User: The site on this DUF393 domain-containing protein mixes exposed aromatic and aliphatic side chains with acids, bases and loop backbone. How can a binder cover the greasy parts while giving the polar groups partners to replace the water they lose? The starting point is a helical minibinder of 81 residues.

Target: MEKENDKFHFPVLIYDNYCSSCSKFANVIYQLSKKKIEILGHFDIERSTELKELVFSNYPNDPTRMFWYVKRDRAYASRKGLVQVIMDLIGINLGLIRYENVQLVDQKFSKACYIGNNFYSRYGCGDDTKSVIKRISYLIRNTDSIRWNA

Starting binder: QLSPEEREQLEMIERRWLMRRGYRYLRRRRRAQRGLSEEQEEKEEEQDQKEEQEDEPMEQILLANGYDVEAAWRWFLRLLQ

Modelled complex:
Amino acid sequence: MEKENDKFHFPVLIYDNYCSSCSKFANVIYQLSKKKIEILGHFDIERSTELKELVFSNYPNDPTRMFWYVKRDRAYASRKGLVQVIMDLIGINLGLIRYENVQLVDQKFSKACYIGNNFYSRYGCGDDTKSVIKRISYLIRNTDSIRWNA
Amino acid sequence: QLSPEEREQLEMIERRWLMRRGYRYLRRRRRAQRGLSEEQEEKEEEQDQKEEQEDEPMEQILLANGYDVEAAWRWFLRLLQ
Repeated sequence: MEKENDKFHFPVLIYDNYCSSCSKFANVIYQLSKKKIEILGHFDIERSTELKELVFSNYPNDPTRMFWYVKRDRAYASRKGLVQVIMDLIGINLGLIRYENVQLVDQKFSKACYIGNNFYSRYGCGDDTKSVIKRISYLIRNTDSIRWNA
Repeated sequence: QLSPEEREQLEMIERRWLMRRGYRYLRRRRRAQRGLSEEQEEKEEEQDQKEEQEDEPMEQILLANGYDVEAAWRWFLRLLQ
């Protein structure tokens, strides 16, 4: 009876769940939204793939390099996403916007990535200053918005 | 043998590798259907090749640690349909 788009919660913040600063950012947003903005790890394959396939079906680049704020018919990356998140946080906390609470199924937040001293840390969880600066610089320089239909 | 931290790092590497390969697969499939200009096709193929090169070390780390990367890929393809 119901269409498949009814199975997704909106709005959703999709973030790099193997980046510790990105995960902290996402968790802060979730809490400030009074649990009305869902957070979803890019690399939580089991939870994220179905939505991301629909949202990014025609996107020509690698969407995993940016965080995305996803609404029913639009998704916003990086700076544009941050603007949308801030406006929604203001609206939620002033009672001007009504989103449903995140539907809970024994949900755990994506774990912050753990920092190791071995070779593997260069592929996602490096908290060394250069890796963080490069990621922030990329997010400042690269922003986007897309239209999509559920 | 592996610490919890090392296990999490390998899981991270596997999931990054799978997701990035999955998007390249989707782009190639859509490219055949979209009728892109010759210039745009070249740009997307160049990007795909760069991403494959960037991701080769991740694949090698997974192989060195006993992962069956092709089985993992087949599993992931079923999620992509």

Advisor: Each step tests that balance by mutating the parent, meaning the best design so far. Every structure and every effect on binding here comes from computation, not measurement.

User: Is there any binding benefit from Arg20→His?

Advisor: None, it's a predicted liability. Arg20, on the binder's first helix, forms a salt bridge with target Asp62, though it also lies near the like charge of target Arg65. The shorter, mostly neutral histidine only grazes target Asp62 and Thr64. Losing the bridge probably outweighs any relief from repulsion, and the parent stays.

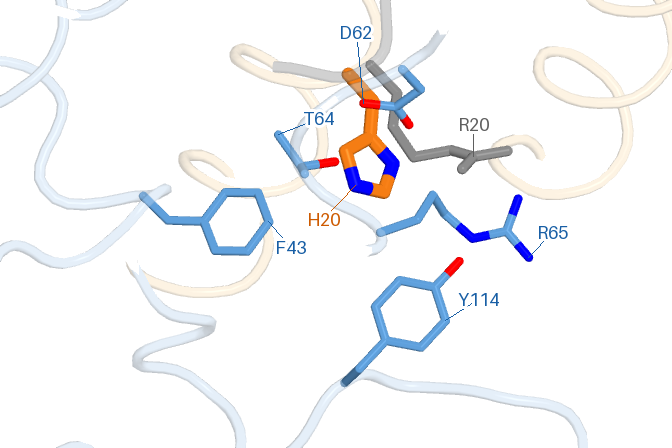
Arg20→His near target Asp62, Thr64 and Arg65, with the old side chain gray, the new one orange and target residues blue. Dashes in these pictures mark polar contacts in a single prediction; a bond that most other predictions lack is treated as absent in the text.

User: With Leu80→Lys/Gln81→Met, does the binder become less sticky toward the target?

Advisor: Yes, it is predicted to be far less sticky. At the binder's C-terminus, Leu80 brushes target Thr49 and Glu53, and Gln81 brushes that same glutamate. The variant cannot be placed reliably on the target, and such light contacts don't explain the loss or show which mutation causes it.

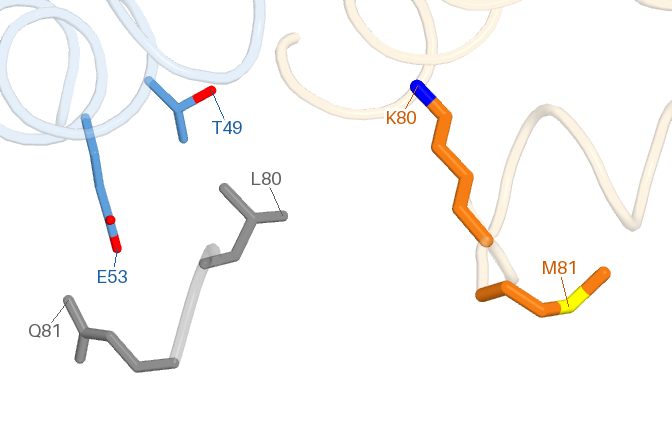
Leu80→Lys/Gln81→Met laid onto the parent's pose, beside target Thr49 and Glu53.

User: Would swapping the parent for the Met19→Gln variant improve our hit?

Advisor: No, it's a predicted setback. Met19, on the first helix, rests against target Phe43 and Ile45. Glutamine keeps the phenylalanine contact and hydrogen-bonds to target Lys52 and the backbone of target His42, but leaves the isoleucine. Binder Gln9 and Arg27 also lose contacts. The new hydrogen bonds apparently don't repay the cost of putting an amide on a greasy patch.

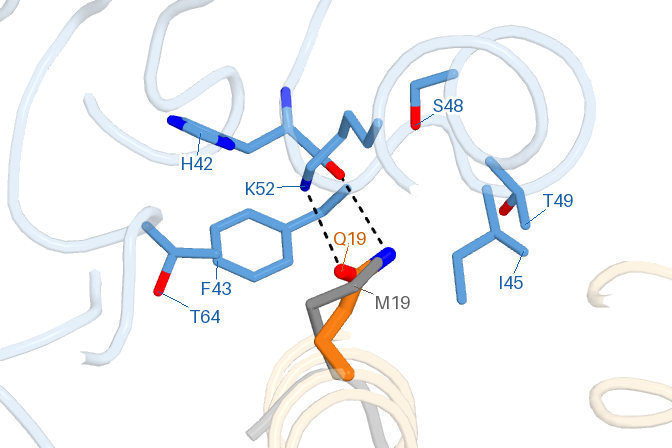
Met19→Gln among target His42, Phe43, Ile45 and Lys52.

User: Evaluate Arg27→Lys/Arg34→Ile: better binder, worse binder, or equivalent?

Advisor: A worse binder, as modelled. Binder Arg27 lies against target Pro60 and hydrogen-bonds to the backbone of target Asn61, whereas lysine keeps the charge but only skims that loop. Position 34, farther along the first helix, hardly meets target Asn58 either way. The lost loop contacts are a plausible cause, though the mutations aren't separated.

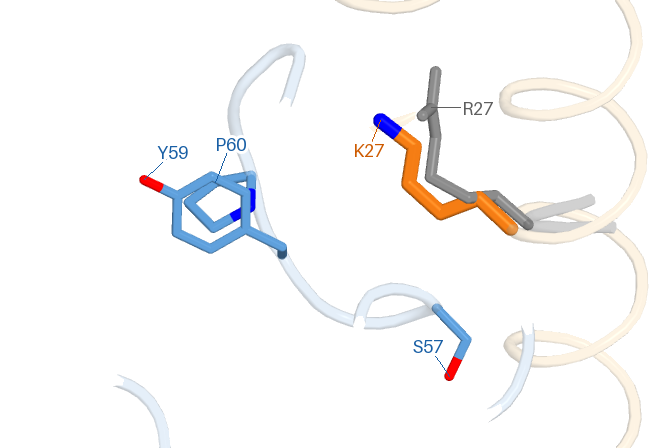
Arg27→Lys near target Ser57, Tyr59 and Pro60, with the parent laid onto the new pose.

User: Does Arg20→Glu/Pro57→Asp bring any binding benefit?

Advisor: None, the pair is a computed liability. Binder Glu20 finds a salt bridge with target Arg122 but puts negative charge beside target Asp62, the arginine's former partner. On the second helix, Pro57 sits against target Tyr123, while aspartate has no lasting contact. Either change could hurt.

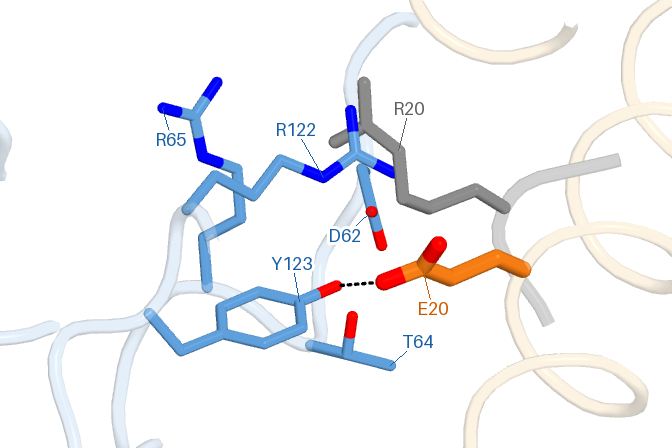
Arg20→Glu with target Asp62, Arg65, Arg122 and Tyr123.

User: Does Phe76→Tyr make the binder less sticky?

Advisor: Yes, less sticky in the prediction. Both rings reach target Ile45 from the third helix. Elsewhere, binder Met19 gains contact with target His42, but binder Glu5 and Leu18 lose packing and Arg16 loses a hydrogen bond to the target backbone. Accommodating the hydroxyl may shift the binder.

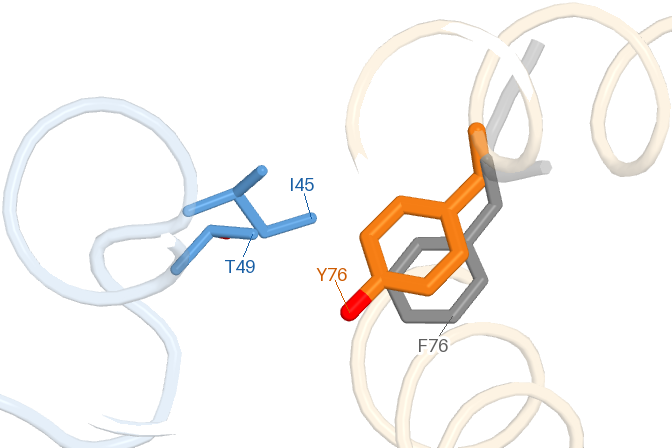
Phe76→Tyr beside target Ile45 and Thr49.

User: Would trading the parent for Gly22→Trp improve our hit?

Advisor: Yes, a predicted improvement. Gly22, on the first helix, has no side chain to reach the target. Tryptophan spreads across target Thr49, Lys52 and Glu53, and binder Leu80 now settles against that threonine too. The broad ring probably covers the carbon-rich parts of these polar residues, outweighing contacts lost by binder Glu5, Tyr23 and Arg30. This variant becomes the parent.

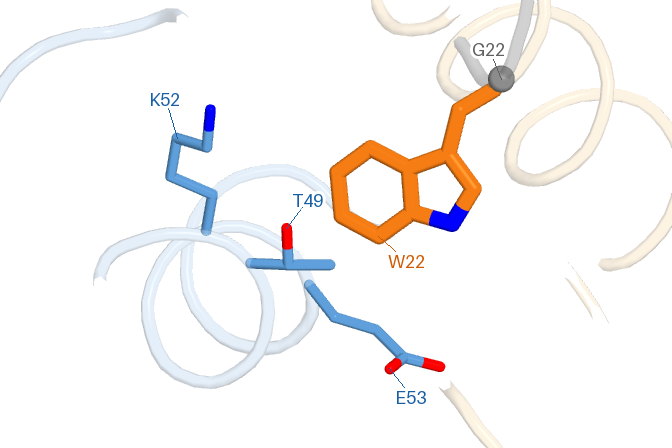
Gly22→Trp with target Thr49, Lys52 and Glu53.

User: Is Arg27→Gln better, worse, or equivalent?

Advisor: It is predicted to bind worse. Glutamine stays against target Pro60, but the backbone hydrogen bond moves from target Asn61 to Tyr59. Some packing appears elsewhere, while binder Tyr23 comes away from target Phe56. Since lysine also misses the original bond, arginine's reach and flat, hydrogen-bonding tip may matter more than charge alone.

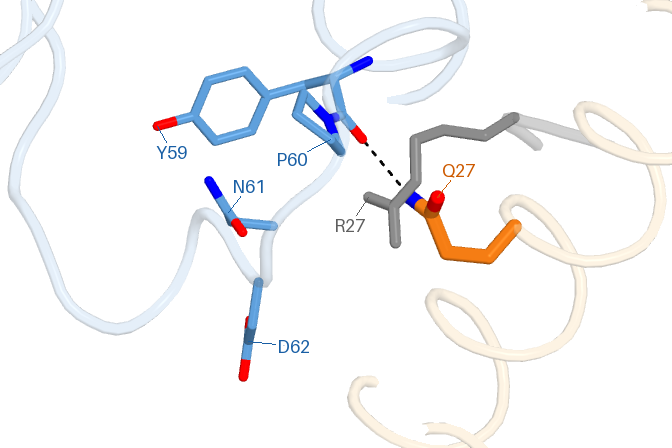
Arg27→Gln beside target Tyr59, Pro60 and Asn61.

User: Any binding benefit from Arg15→His?

Advisor: None, it's a large predicted liability. From the first helix, Arg15 lies against target Tyr18 and Ile45, hydrogen-bonds to the backbone of target Phe43 and pairs with target Glu46. Histidine keeps the packing and hydrogen-bonds to the tyrosine, but loses the backbone bond and the salt bridge. Having no charged partner here may be costly.

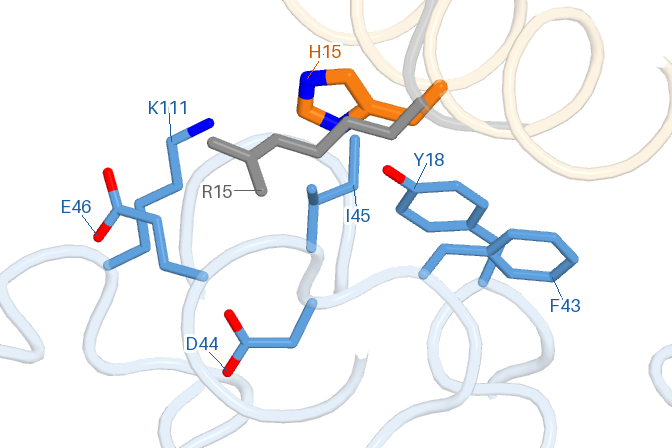
Arg15→His among target Tyr18, Phe43, Ile45 and Glu46.

User: With Arg27→Gln/Leu80→Met, is the binder less sticky?

Advisor: Yes, it is expected to be much less sticky. Binder Gln27 bonds to the backbone of target Pro60 instead of Asn61, and binder Tyr23 again loses target Phe56. Methionine at position 80 meets target Thr49 as leucine does. The drop exceeds that for Arg27→Gln alone, suggesting an added cost from methionine that the contacts don't explain.

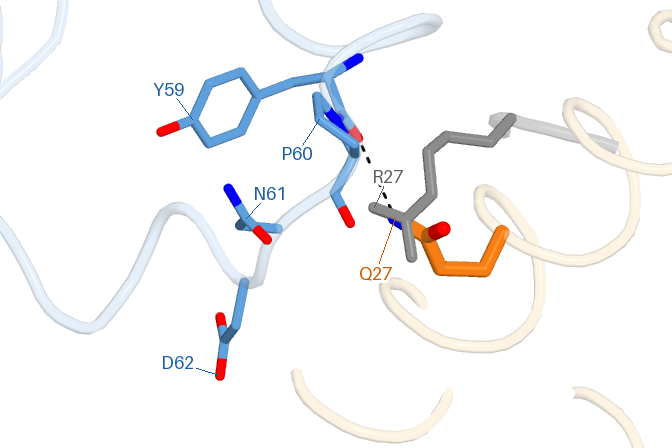
Arg27→Gln with target Pro60, Asn61 and Asp62.

User: Would Glu11→Arg/Leu18→Phe improve on the parent?

Advisor: No, it's a modelled setback. Both positions are on the first helix. Residue 11 only brushes target Tyr18 with either charge, and the light touch of binder Leu18 on target Ile45 disappears with phenylalanine. Binder Met12 gains contact with target Ala112. These small changes leave the cause unclear.

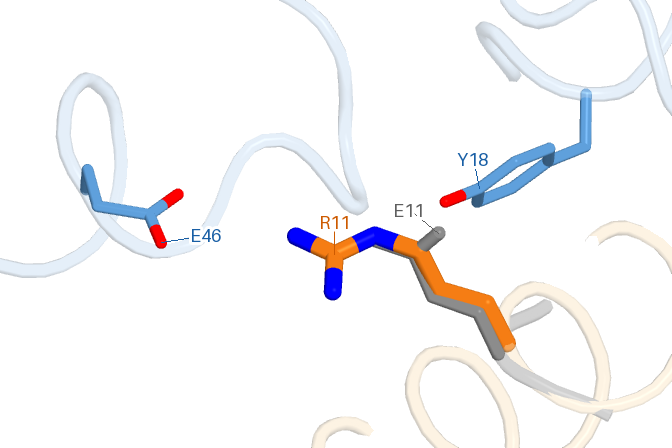
Glu11→Arg near target Tyr18 and Glu46, with the parent laid onto the new pose.

User: Evaluate Glu51→Phe: better, worse, or equivalent?

Advisor: About equivalent in predicted binding. Glu51, on the second helix, scarcely reaches target Asp62. Phenylalanine rests against it, and binder Glu54 gains a salt bridge with target Arg65. A nonpolar ring probably earns little against a carboxylate. The parent keeps its glutamate.

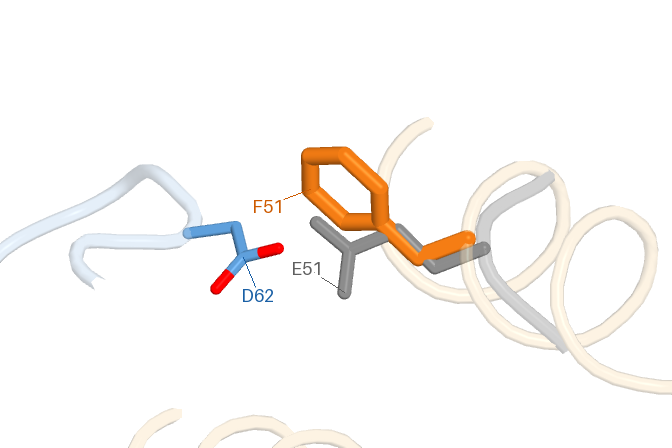
Glu51→Phe beside target Asp62, with the parent laid onto the new pose.

User: Is there any benefit from Leu26→Tyr?

Advisor: None, it's a severe liability in the prediction. Leu26, a helical turn beyond binder Trp22, leans on target Glu53. The tyrosine variant has no dependable bound arrangement. The longer ring may crowd this spot, but there are no new contacts to check that against.

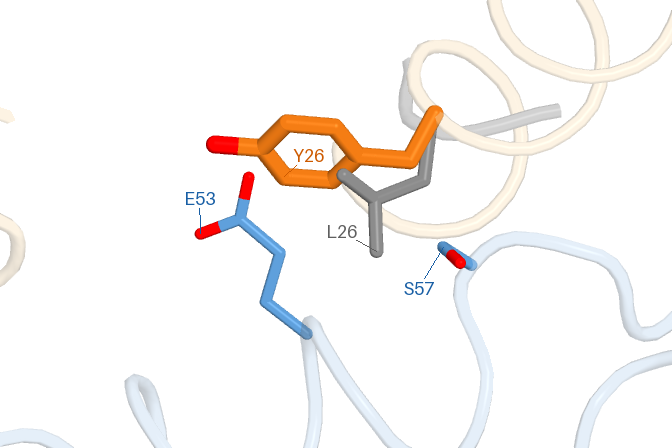
Leu26→Tyr laid onto the parent's pose, near target Glu53 and Ser57.

User: Does Trp22→Gly/Arg74→Asn leave the binder less sticky?

Advisor: Yes, less sticky as computed. Glycine gives up the packing across target Thr49, Lys52 and Glu53, and binder Leu80 loses the threonine as well. Position 74, on the third helix, makes no lasting contact in either form. Given the gain from Gly22→Trp alone, removing the ring is the likely cause.

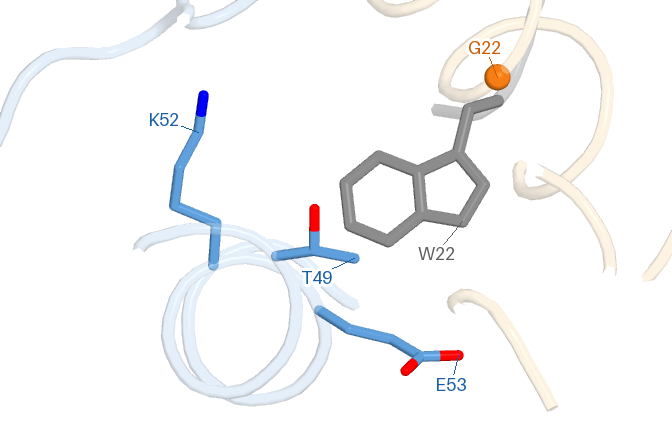
Trp22→Gly beside target Thr49, Lys52 and Glu53.

User: Would replacing the parent with Arg15→Phe improve our hit?

Advisor: No, it's a major predicted setback, and the variant's position on the target is uncertain. Phenylalanine cannot reproduce the arginine's salt bridge to target Glu46 or its hydrogen bond to the backbone of target Phe43. Together with the histidine result, this suggests that a neutral ring is not enough here.

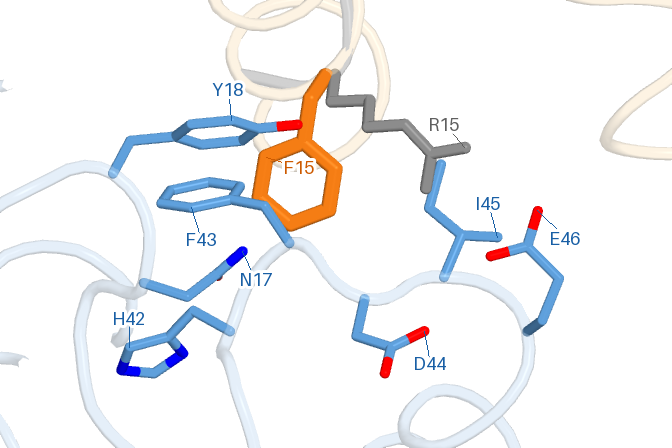
Arg15→Phe laid onto the parent's pose, among target Tyr18, Phe43, Ile45 and Glu46.

User: Evaluate Arg15→Asp/Arg34→Lys: better binder, worse binder, or equivalent?

Advisor: A better binder, by prediction. Binder Asp15 still lies against target Tyr18 and Ile45, hydrogen-bonds to the tyrosine, and forms a salt bridge with target Lys108 in place of the arginine's bridge to Glu46. With both an acid and a base nearby, the target may accept either charge, which would fit the poor showing of the rings.

Binder Lys34, like the arginine before it, only grazes target Asn58. Binder Arg27 adds packing against target Asn61, although binder Glu51 now sits near the like charge of target Asp62. The contacts point toward position 15, but neither mutation is tested alone. Both pass into the new parent.

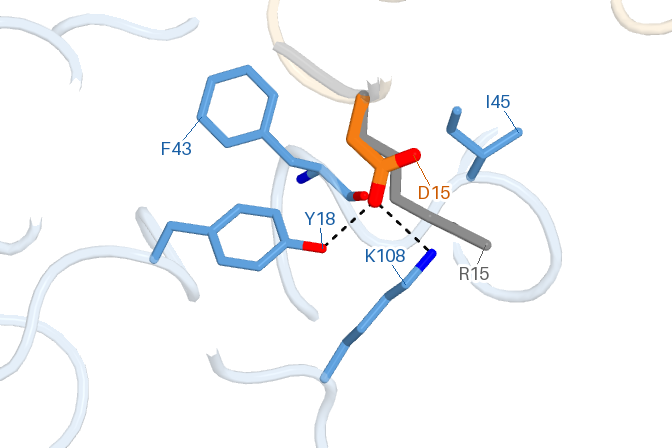
Arg15→Asp with target Tyr18, Ile45 and Lys108, the old binder laid onto the new pose.

User: Any binding benefit from Glu5→Phe/Glu44→Tyr?

Advisor: None, they are an expected liability. Early in the first helix, Glu5 meets target Ala112 and Ile115, and phenylalanine keeps only the alanine. On the second helix, Tyr44 settles on target Pro60, which the glutamate hardly reaches, and binder Glu8 gains a hydrogen bond to the backbone of target Lys111. These mixed changes don't clearly explain the decline.

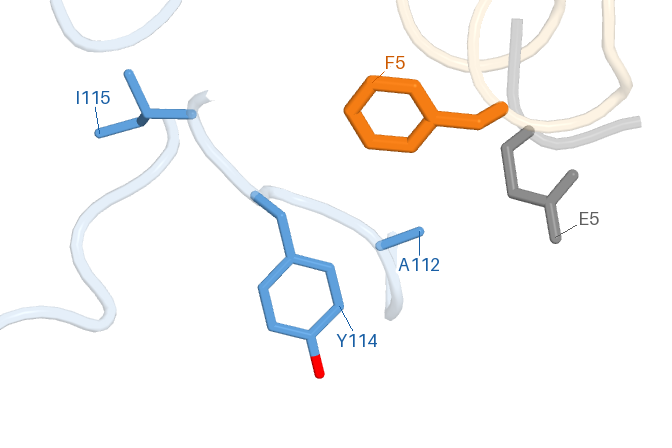
Glu5→Phe near target Ala112, Tyr114 and Ile115.

User: With Arg27→Gln/Gln53→Glu, does the binder become less sticky?

Advisor: Yes, it is modelled as less sticky. Binder Gln27 again trades the backbone bond to target Asn61 for one to Tyr59, while position 53, on the second helix, has no stable contact before or after. Binder Trp22 shifts from target Thr49 and Glu53 toward Phe56 and Pro63, and binder Leu18 leaves target Ile45. This agrees with Arg27→Gln alone, though the added acid may contribute.

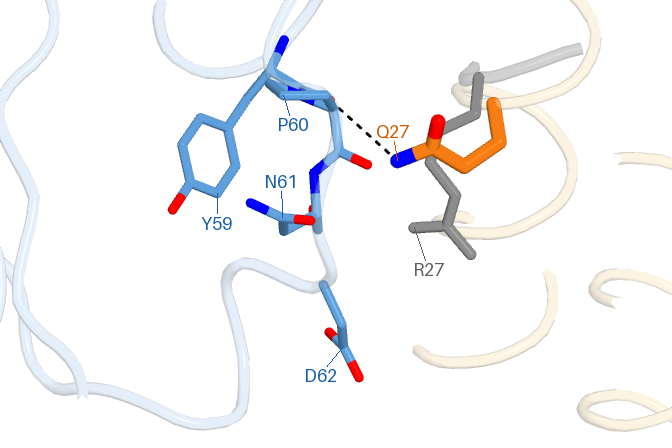
Arg27→Gln near target Tyr59, Pro60, Asn61 and Asp62.

User: Would swapping the parent for Leu79→Lys improve our hit?

Advisor: No, it's a large predicted setback. Leu79, on the third helix, just brushes target Ile45 and Glu46, and lysine holds no contact. That hardly accounts for so large a loss. The leucine might help seat the binder's own helices, a role poorly suited to a charged residue.

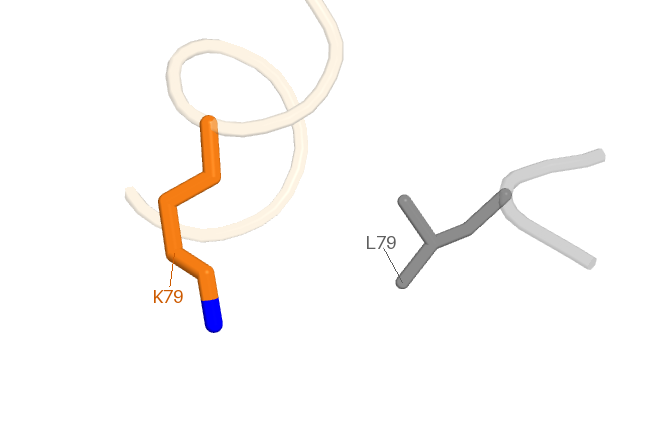
Leu79→Lys with the parent laid onto the new pose and no target residue close enough to draw.

User: Which design comes out best overall?

Advisor: The one carrying Arg15→Asp/Gly22→Trp/Arg34→Lys. It is predicted to bind far better than the starting design, and its interface is modelled with confidence.

Final binder: QLSPEEREQLEMIEDRWLMRRWYRYLRRRRRAQKGLSEEQEEKEEEQDQKEEQEDEPMEQILLANGYDVEAAWRWFLRLLQ

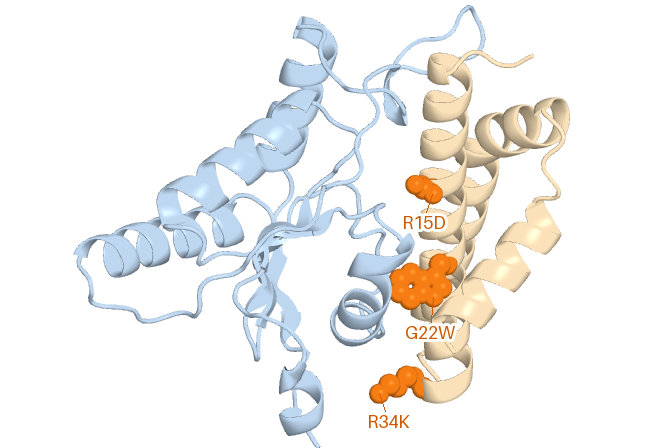
The final complex, with the target pale blue, the binder pale orange and the changed side chains Asp15, Trp22 and Lys34 as orange spheres.

User: What does this target want from a binder?

Advisor: The predictions favor an interface carried by the binder's first helix, with nonpolar packing in the middle. That means methionine at 19 against target Phe43 and Ile45, a broad tryptophan ring at 22 across target Thr49, Lys52 and Glu53, and leucine at 26. From the third helix, Phe76 and Leu80 add cover around target Ile45 and Thr49, and Leu79 is worth keeping despite little direct contact.

Around that packing, they favor charged side chains with specific partners: aspartate at 15 for target Lys108 and Tyr18 (seen only alongside binder Lys34), arginine at 20 for target Asp62, and arginine at 27 for the target loop at Pro60 and Asn61. Binder Arg16 pairs with target Asp16 and bonds to the backbone of target Tyr123 and Gly124, and binder Tyr23 lies against target Phe56, Pro63 and Thr64, though neither is tested by mutation.

The predictions argue against neutral rings at 15, an amide at 19, and shorter replacements for the arginines at 20 and 27. They also disfavor tyrosine at 26 or 76 and lysine at 79. An extra hydrogen bond or ring contact is no guarantee of better predicted binding, especially when it displaces existing packing or leaves a salt bridge unreplaced.